A binder for this site on the YcgL domain-containing protein VFMJ11_1829, from Aliivibrio fischeri, had to satisfy several kinds of chemistry at once. A proline-rich stretch offered nonpolar rings beside exposed backbone groups, while the flanking surfaces mixed hydrophobic side chains with charged ones.

Target sequence: MFCSIYKSTKKQGAYLYIEKKDDFAPVPQELMSMFGTPTMVMVVNLEGRKLASVDVEKVKTAIKENGFFLQLPPPPENLLEKYKKDKAAREEN

Starting minibinder, 72 residues: SLRARLRALFEAAVSMAMSLQAYGGFRIQSVTTDERNEQAVVRLLDPDGNRAVLKAFFDPQGRIRFRLEPDD

Backbone model:
């Protein structure tokens, strides 16, 4: 399976994977609006390839089932940590 | 303009909420804007099913900042 990878112009660190180059029809319009104008990064053959930072089987499954795979950046680590501390403090008793 | 600023906050809040959903196990419930406080507000459920709220707002330098809190 080949896939085309695009970088988001609006959300830094977000990437969109689709099977057909420049065919964004499978991607929900609301998601495309938030993603912004896609910028092509590369085309890759997923067969027999291991990617250092991406689970290839997860990408294949998402493309097969949904027509695309959206890779989002993780939330800032301190945002989650503060939430967990605040939640723990509220449950303290 | 106020409308353009609120739109920027809305988009930033939804984008951060989607990251929380993808990585943090949160579920997005609703997204609203608060014109009076110039904020975007996302209500979520955390991984334990408890209510949480994500707010996006401008700091004094005009940068978009986030706050994530329990919503009790």
């Amino acid at each position: 399976m080949f896939c085309s990878i695009y970088k988001s112009t609006k959300k830094q660190g977000a990437y969109l994977y689709i099977e057909k180059k420049d065919d964004f029809a499978p991607v929900p319009q609301e998601l495309m609006s938030m993603f912004g104008t896609p910028t092509m990064v590369m085309v890759v053959n997923l067969e027999g390839r291991k990617l250092a930072s991406v689970d290839v089987e997860k990408v294949k499954t998402a493309i097969k089932e949904n027509g695309f795979f959206l890779q989002l950046p993780p939330p800032p680590e301190n945002l989650l940590e503060k939430y967990k501390k605040d939640k723990a403090a509220r449950e303290e008793n | 303009s106020l409308r353009a600023r609120l739109r920027a906050l809305f988009e930033a809040a939804v984008s951060m909420a989607m990251s929380l959903q993808a990585y943090g196990g949160f579920r997005i419930q609703s997204v609203t804007t608060d014109e009076r406080n110039e904020q975007a507000v996302v209500r979520l459920l955390d991984p334990d099913g408890n209510r949480a709220v994500l707010k996006a707002f401008f700091d004094p330098q005009g940068r978009i900042r986030f706050r994530l809190e329990p919503d009790d």

Nothing was measured in a laboratory; every structure and every outcome was computed.

## Variant 1: S15A/F58Q

S15A/F58Q came out level with the starting design in the prediction and was not kept. On the binder's first helix, S15 had hydrogen-bonded to target K11, whereas alanine lay against target M34. Binder position 58 made no lasting contact as either residue. The serine's hydrogen bond appeared dispensable.

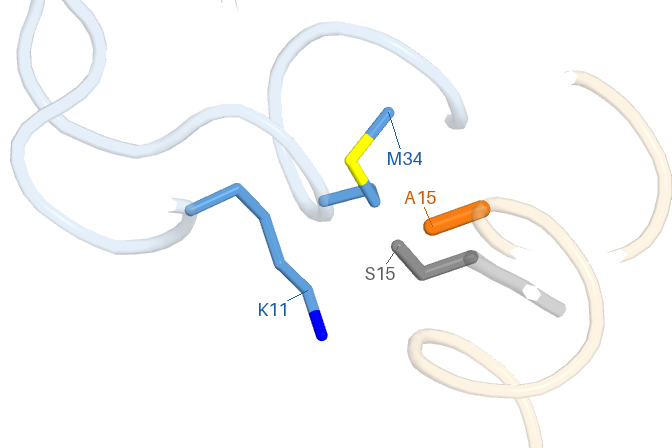
S15A with target K11 and M34, showing the old side chain in gray, the new one in orange and target residues in blue. In every panel, a dashed line is a polar contact in that particular model; the discussion ignores those that don't recur across predictions.

## Variant 2: S15A/R51P

S15A/R51P left predicted binding essentially unchanged. Alanine again gave up the hydrogen bond, although this time it stayed against target K11. Position 51, in the binder's third strand, only grazed target Y83 as arginine or proline, so it probably had little to lose.

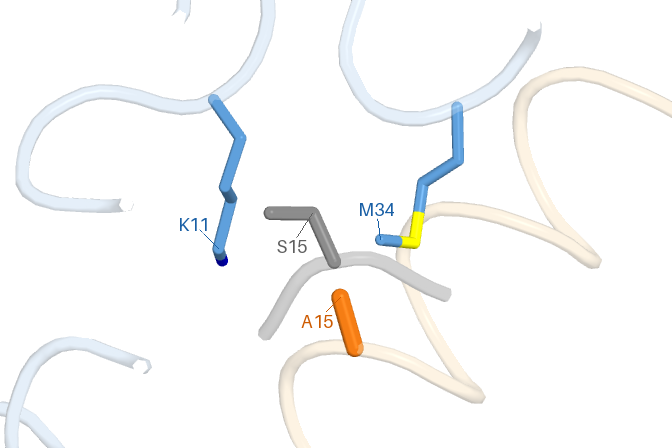
S15A beside target K11 and M34.

## Variant 3: S15Y/D72Q

With S15Y/D72Q, the design was about as likely to bind as the start, by the model. The tyrosine reached target K11, L31, M34 and L72 and hydrogen-bonded to the F35 backbone. At the binder's C-terminus, glutamine replaced a salt bridge to target R90 with simple packing. Gain and loss may have cancelled.

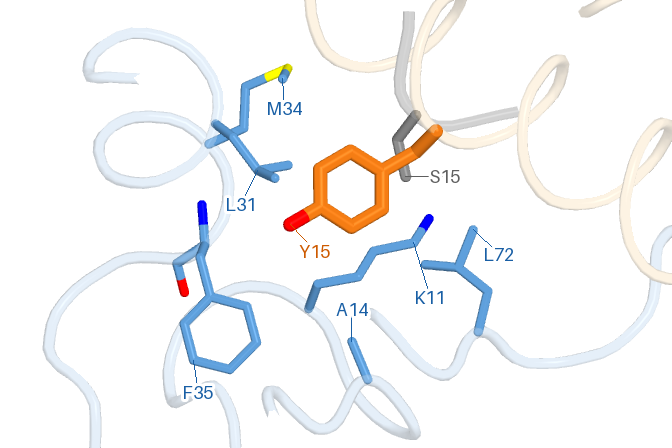
S15Y among target K11, L31, M34, F35 and L72.

## Variant 4: S19A/Y23R

S19A/Y23R was predicted to impair binding. Binder S19 had hydrogen-bonded to the backbone of target P73, while binder Y23, one helical turn away, had bonded to the target's L72 backbone and covered L72 through P75. The variant could not be placed reliably, so its contacts were unknown. Losing both holds on the proline stretch was a plausible cause.

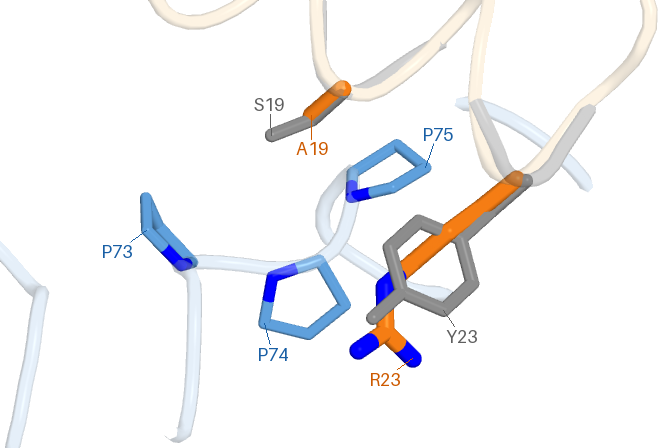
Y23R and S19A near target P73, P74 and P75, with the old binder laid onto the new pose.

## Variant 5: N50E/P70G

N50E/P70G scored slightly below the start. P70, in the binder's fourth strand, had rested against target Y83, D86, K87 and R90, but glycine only brushed Y83 and R90. The new glutamate sat near target E91, and binder D72 lost its salt bridge. Either thinner packing or charge repulsion could have explained the dip.

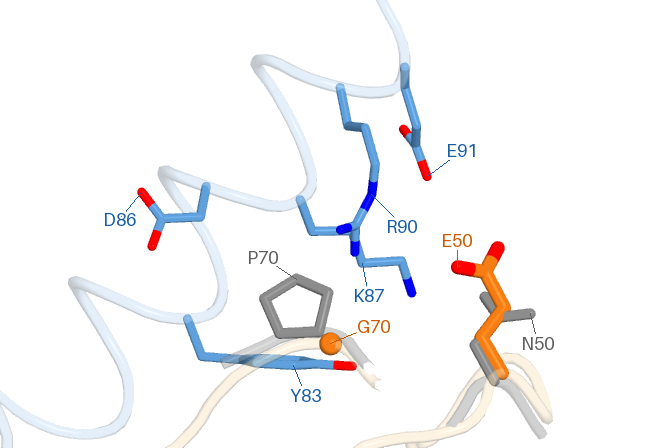
P70G and N50E with target Y83, D86, K87, R90 and E91.

## Variant 6: F10R/V14M

F10R/V14M was expected to enhance affinity and became the running best. The contacts did not readily explain why. Neither new side chain on the first helix touched the target consistently, and the valine's contact with target M34 disappeared. The one addition was indirect, with binder M18 reaching target L31.

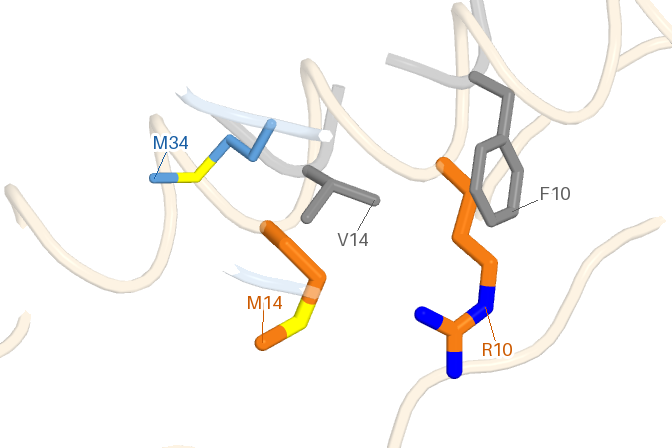
V14M and F10R with target M34.

## Variant 7: E11L/S19V

E11L/S19V came out far behind the running best in the prediction. Binder E11 had formed a salt bridge with target K10, hydrogen-bonded to S33 and touched M34, while binder S19 had bonded to the target's P73 backbone. No dependable arrangement emerged for the variant. Neither nonpolar replacement could supply those polar bonds, which may have accounted for the drop.

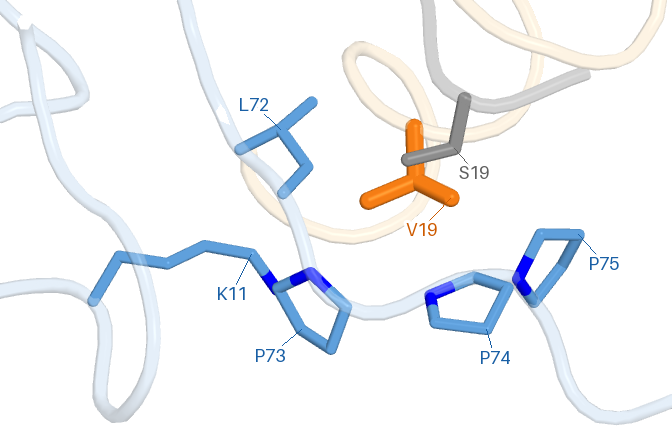
S19V with target K11 and L72 through P75.

## Variant 8: S15A/A22Q

S15A/A22Q was predicted to improve binding, and both substitutions were carried forward. Binder A22 had made no stable contact, but glutamine reached from the helix to hydrogen-bond with the backbone of target L70 and L72. Binder A15 kept target M34 and released K11, and binder M14 now met target E30. Since S15A had appeared in two neutral pairs, Q22 was the likelier contributor, its amide being well suited to exposed backbone.

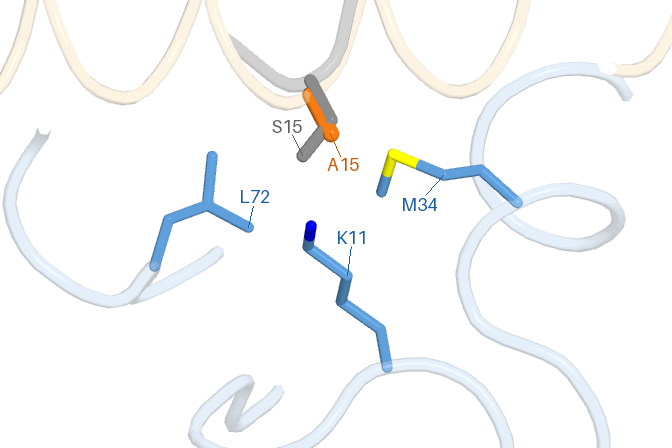
S15A with target K11, M34 and L72.

## Variant 9: N50D/D72N

N50D/D72N made no appreciable difference to expected affinity. Binder D50 kept its predecessor's packing against target K87 and added a salt bridge to it, but also approached the negative charge of target E91. Attraction and repulsion may have balanced. At the binder's end, a backbone hydrogen bond to target R90 faded to a glancing contact.

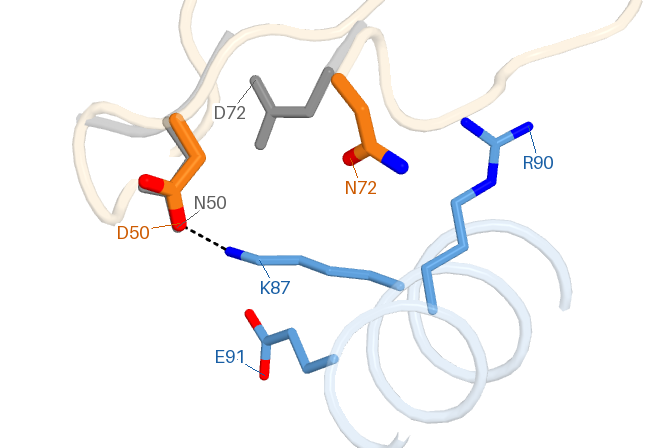
N50D and D72N with target K87, R90 and E91.

## Variant 10: N50D/R51P

The prediction for N50D/R51P roughly matched the running best. The aspartate again sat between target K87 and E91, and the proline, like the arginine before it, hardly reached target Y83. For a second time, a salt bridge bought at the price of a nearby like charge brought no evident benefit.

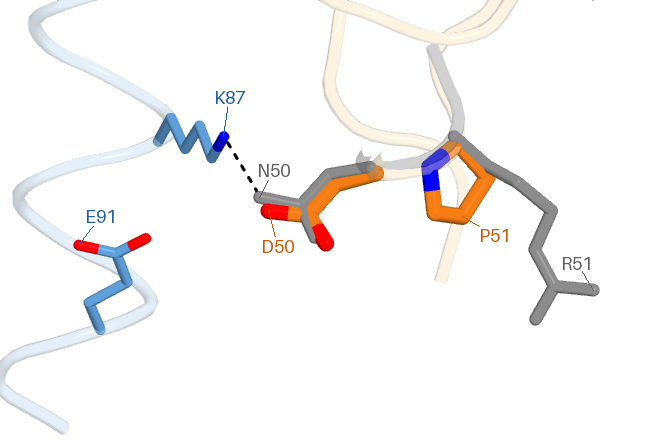
N50D and R51P with target K87 and E91.

## Variant 11: S19M/P70M

S19M/P70M was expected to reduce affinity. Binder M19 lay against target L72, P73 and P75 but lacked the serine's hydrogen bond. Binder M70 retained contact with target Y83, K87 and R90 while losing D86 and a backbone hydrogen bond to R90. Extra nonpolar bulk apparently did not replace what was lost, though the two effects could not be separated.

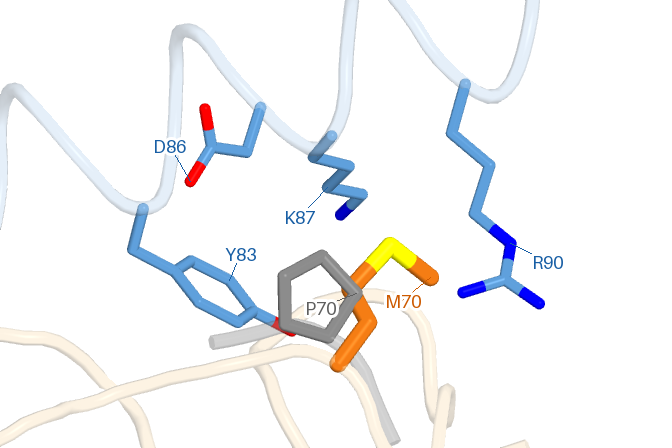
P70M against target Y83, D86, K87 and R90.

## Variant 12: Y23N/D72N

Y23N/D72N was probably less likely to bind, by the model. Binder N23 hydrogen-bonded to the backbone of target L72 and P73, but its packing shrank to P74 alone, where the ring had spanned L72 through P75. Binder N72 loosened from target R90, as it had without penalty in variant 9. Suspicion therefore fell on the missing ring.

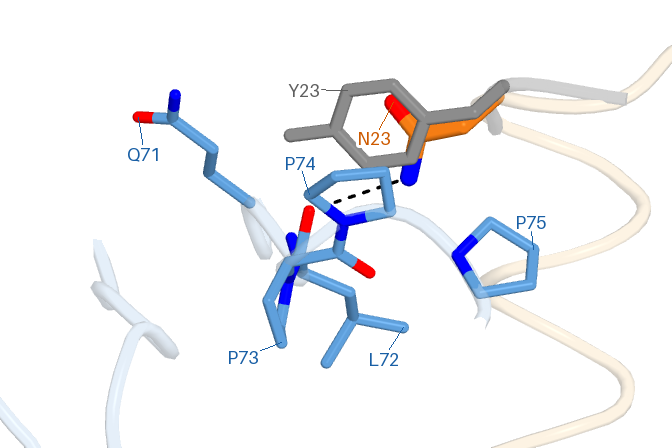
Y23N along target Q71 through P75.

## Variant 13: Q22V/P70Y

Q22V/P70Y scored far below the running best. The short, nonpolar valine lost the hydrogen bonds to the backbone of target L70 and L72. The tyrosine still touched target Y83, K87 and R90 and added a hydrogen bond to E91. Elsewhere, binder R10 lost a salt bridge it had acquired with target E30. Removing the glutamine's amide was a likely cause, though the bulky tyrosine may have contributed.

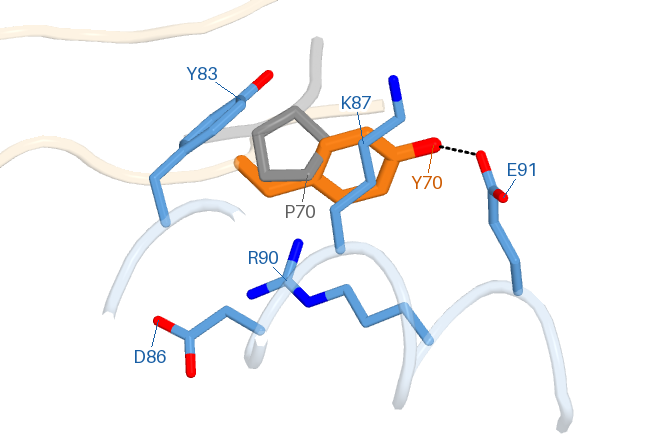
P70Y with target Y83, D86, K87, R90 and E91.

## Variant 14: E11I/D72W

E11I/D72W fell behind in the prediction. Isoleucine preserved contact with target M34 but gave up the salt bridge to K10 and the hydrogen bond to S33. The terminal tryptophan kept a backbone hydrogen bond to target R90 and leaned on R90 and E91, apparently without making up the difference.

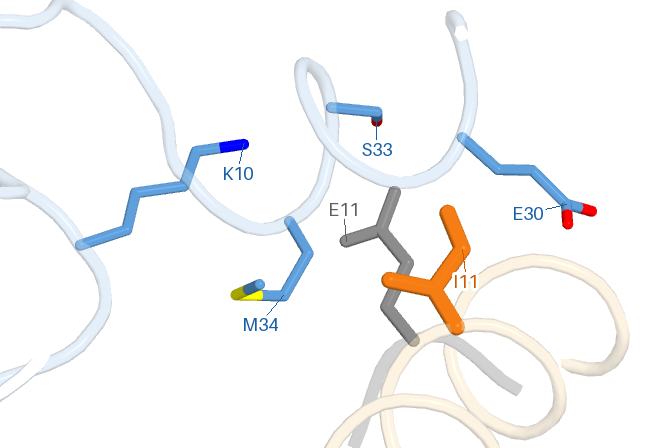
E11I with target K10, E30, S33 and M34.

## Variant 15: E11I/D72N

E11I/D72N was also predicted to impair binding. Isoleucine again touched only target M34, and binder N72 scarcely met target R90. In both E11I variants, binder M14 lost target E30 and binder M18 lost target L72. The shared result pointed to isoleucine, which may have unsettled the helix at this polar edge.

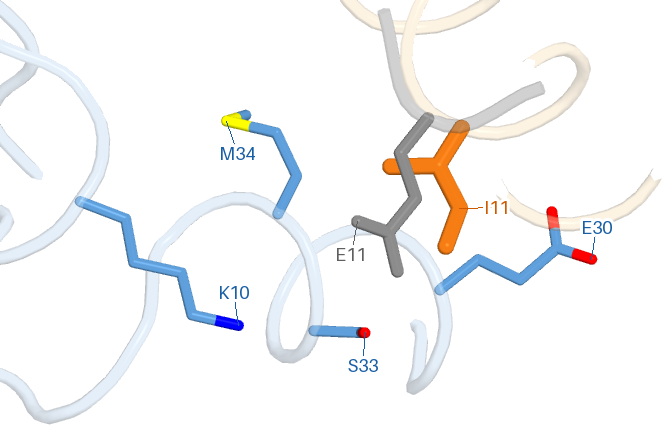
E11I near target K10, E30, S33 and M34.

## Variant 16: A12E/D72N

A12E/D72N came out slightly ahead in the prediction and became the running best. Binder A12 had made no regular contact, whereas glutamate formed a salt bridge with target K11, giving both neighbouring target lysines an acidic partner. Binder N72 kept the backbone hydrogen bond to target R90, so the new charge pair was the more plausible source of the small gain.

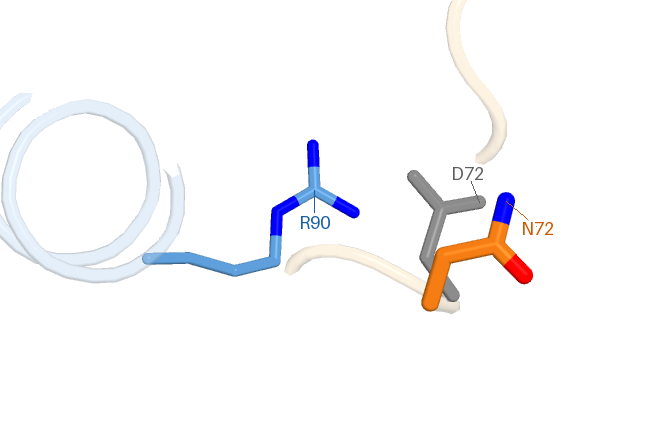
D72N beside target R90.

## Variant 17: E11K/A15Y

E11K/A15Y scored about level with the running best. The binder's new lysine lost the glutamate's bonds to target K10 and S33, placed a like charge near K10 and touched M34. The tyrosine covered target K11, M34 and L72 and hydrogen-bonded to the backbone of M34 and F35. Those additions may have offset the charge reversal, or position 11 may have needed a long polar side chain more than an acid.

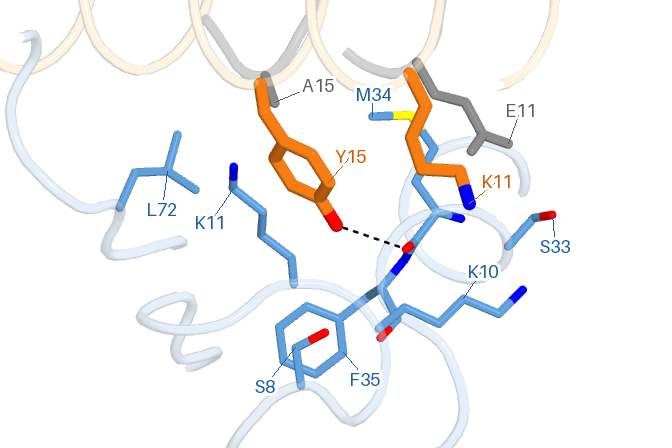
A15Y and E11K with target K10, K11, S33, M34, F35 and L72.

## Variant 18: R10H/P70E

Expected affinity held steady with R10H/P70E. Histidine exchanged the salt bridge to target E30 for a hydrogen bond and packing. Glutamate stayed against target Y83 and K87, lost D86 and formed a salt bridge with R90. Each seemed to trade one workable interaction for another, suggesting that contact with target D86 was not essential.

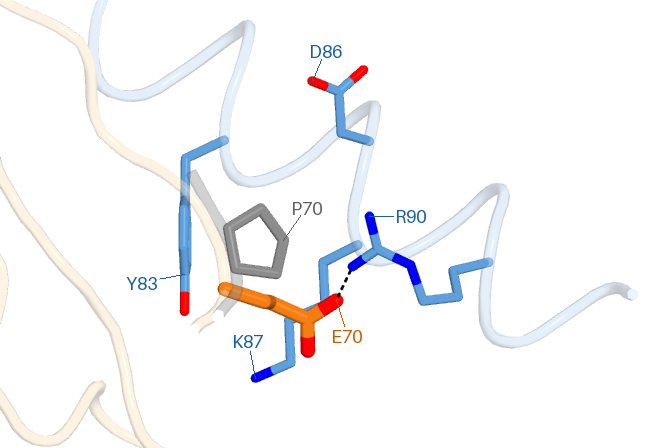
P70E with target Y83, D86, K87 and R90.

## Variant 19: Y23F/E35P

Y23F/E35P was about as likely to bind as the running best, by the model, and was not adopted. Phenylalanine lost the hydrogen bond and packing with target L72 but still covered P73, P74 and P75. Binder loop position 35 had no persistent contact either way. Together with variant 12, this suggested that the ring mattered more than its hydroxyl.

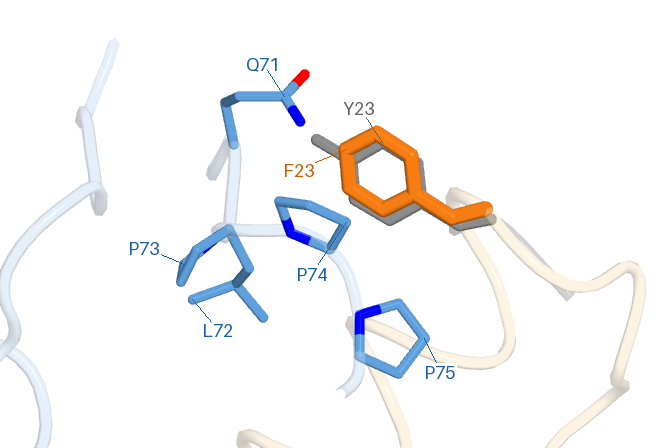
Y23F along target Q71 through P75.

## The final design and the target's preferences

The best design overall was variant 16, carrying F10R/A12E/V14M/S15A/A22Q/D72N. It came out far ahead of the start in the prediction, with moderate confidence in its modelled interface.

Final sequence: SLRARLRALREEAMAMAMSLQQYGGFRIQSVTTDERNEQAVVRLLDPDGNRAVLKAFFDPQGRIRFRLEPDN

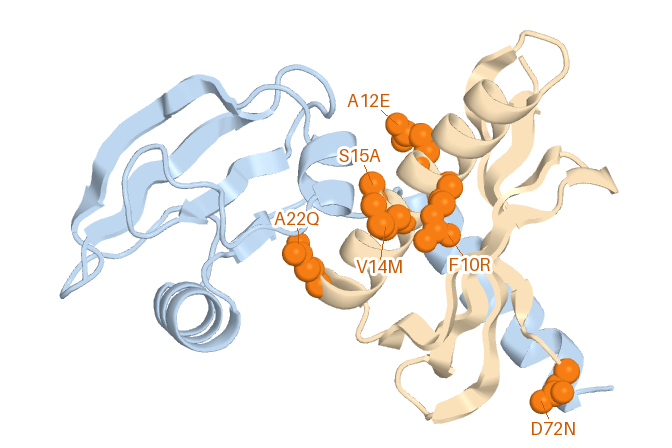
The whole final complex, with the target in pale blue, the binder in pale orange and side chains that differ from the start as orange spheres.

Because substitutions came in pairs, preferences at single positions remained inferences. At the centre, the predictions favored a helix that combined backbone hydrogen bonds with cover for the prolines: glutamine at binder position 22 for target L70 and L72, serine at 19 for target P73, and an aromatic ring at 23 over target P73 through P75. Binder M16, M18 and L20 supplied the surrounding nonpolar contact but were never varied.

At one flank, the favored design matched charges, pairing binder R10, E11 and E12 with target E30, K10 and K11, respectively, while binder M14 lay against target E30, L31 and M34. Binder position 15 accepted serine, alanine or tyrosine. At the other flank, unvaried binder F26, D46, A52 and L68 surrounded target Y83, and binder D46 and D48 paired with target K87. Proline or glutamate suited binder position 70, while an acid at 50 offered no evident gain.

The predictions argued against branched nonpolar residues at binder position 11, nonpolar replacements at 19 or 22, and loss of the ring at 23. Less certainly, they also disfavored glycine or a bulky uncharged side chain at 70.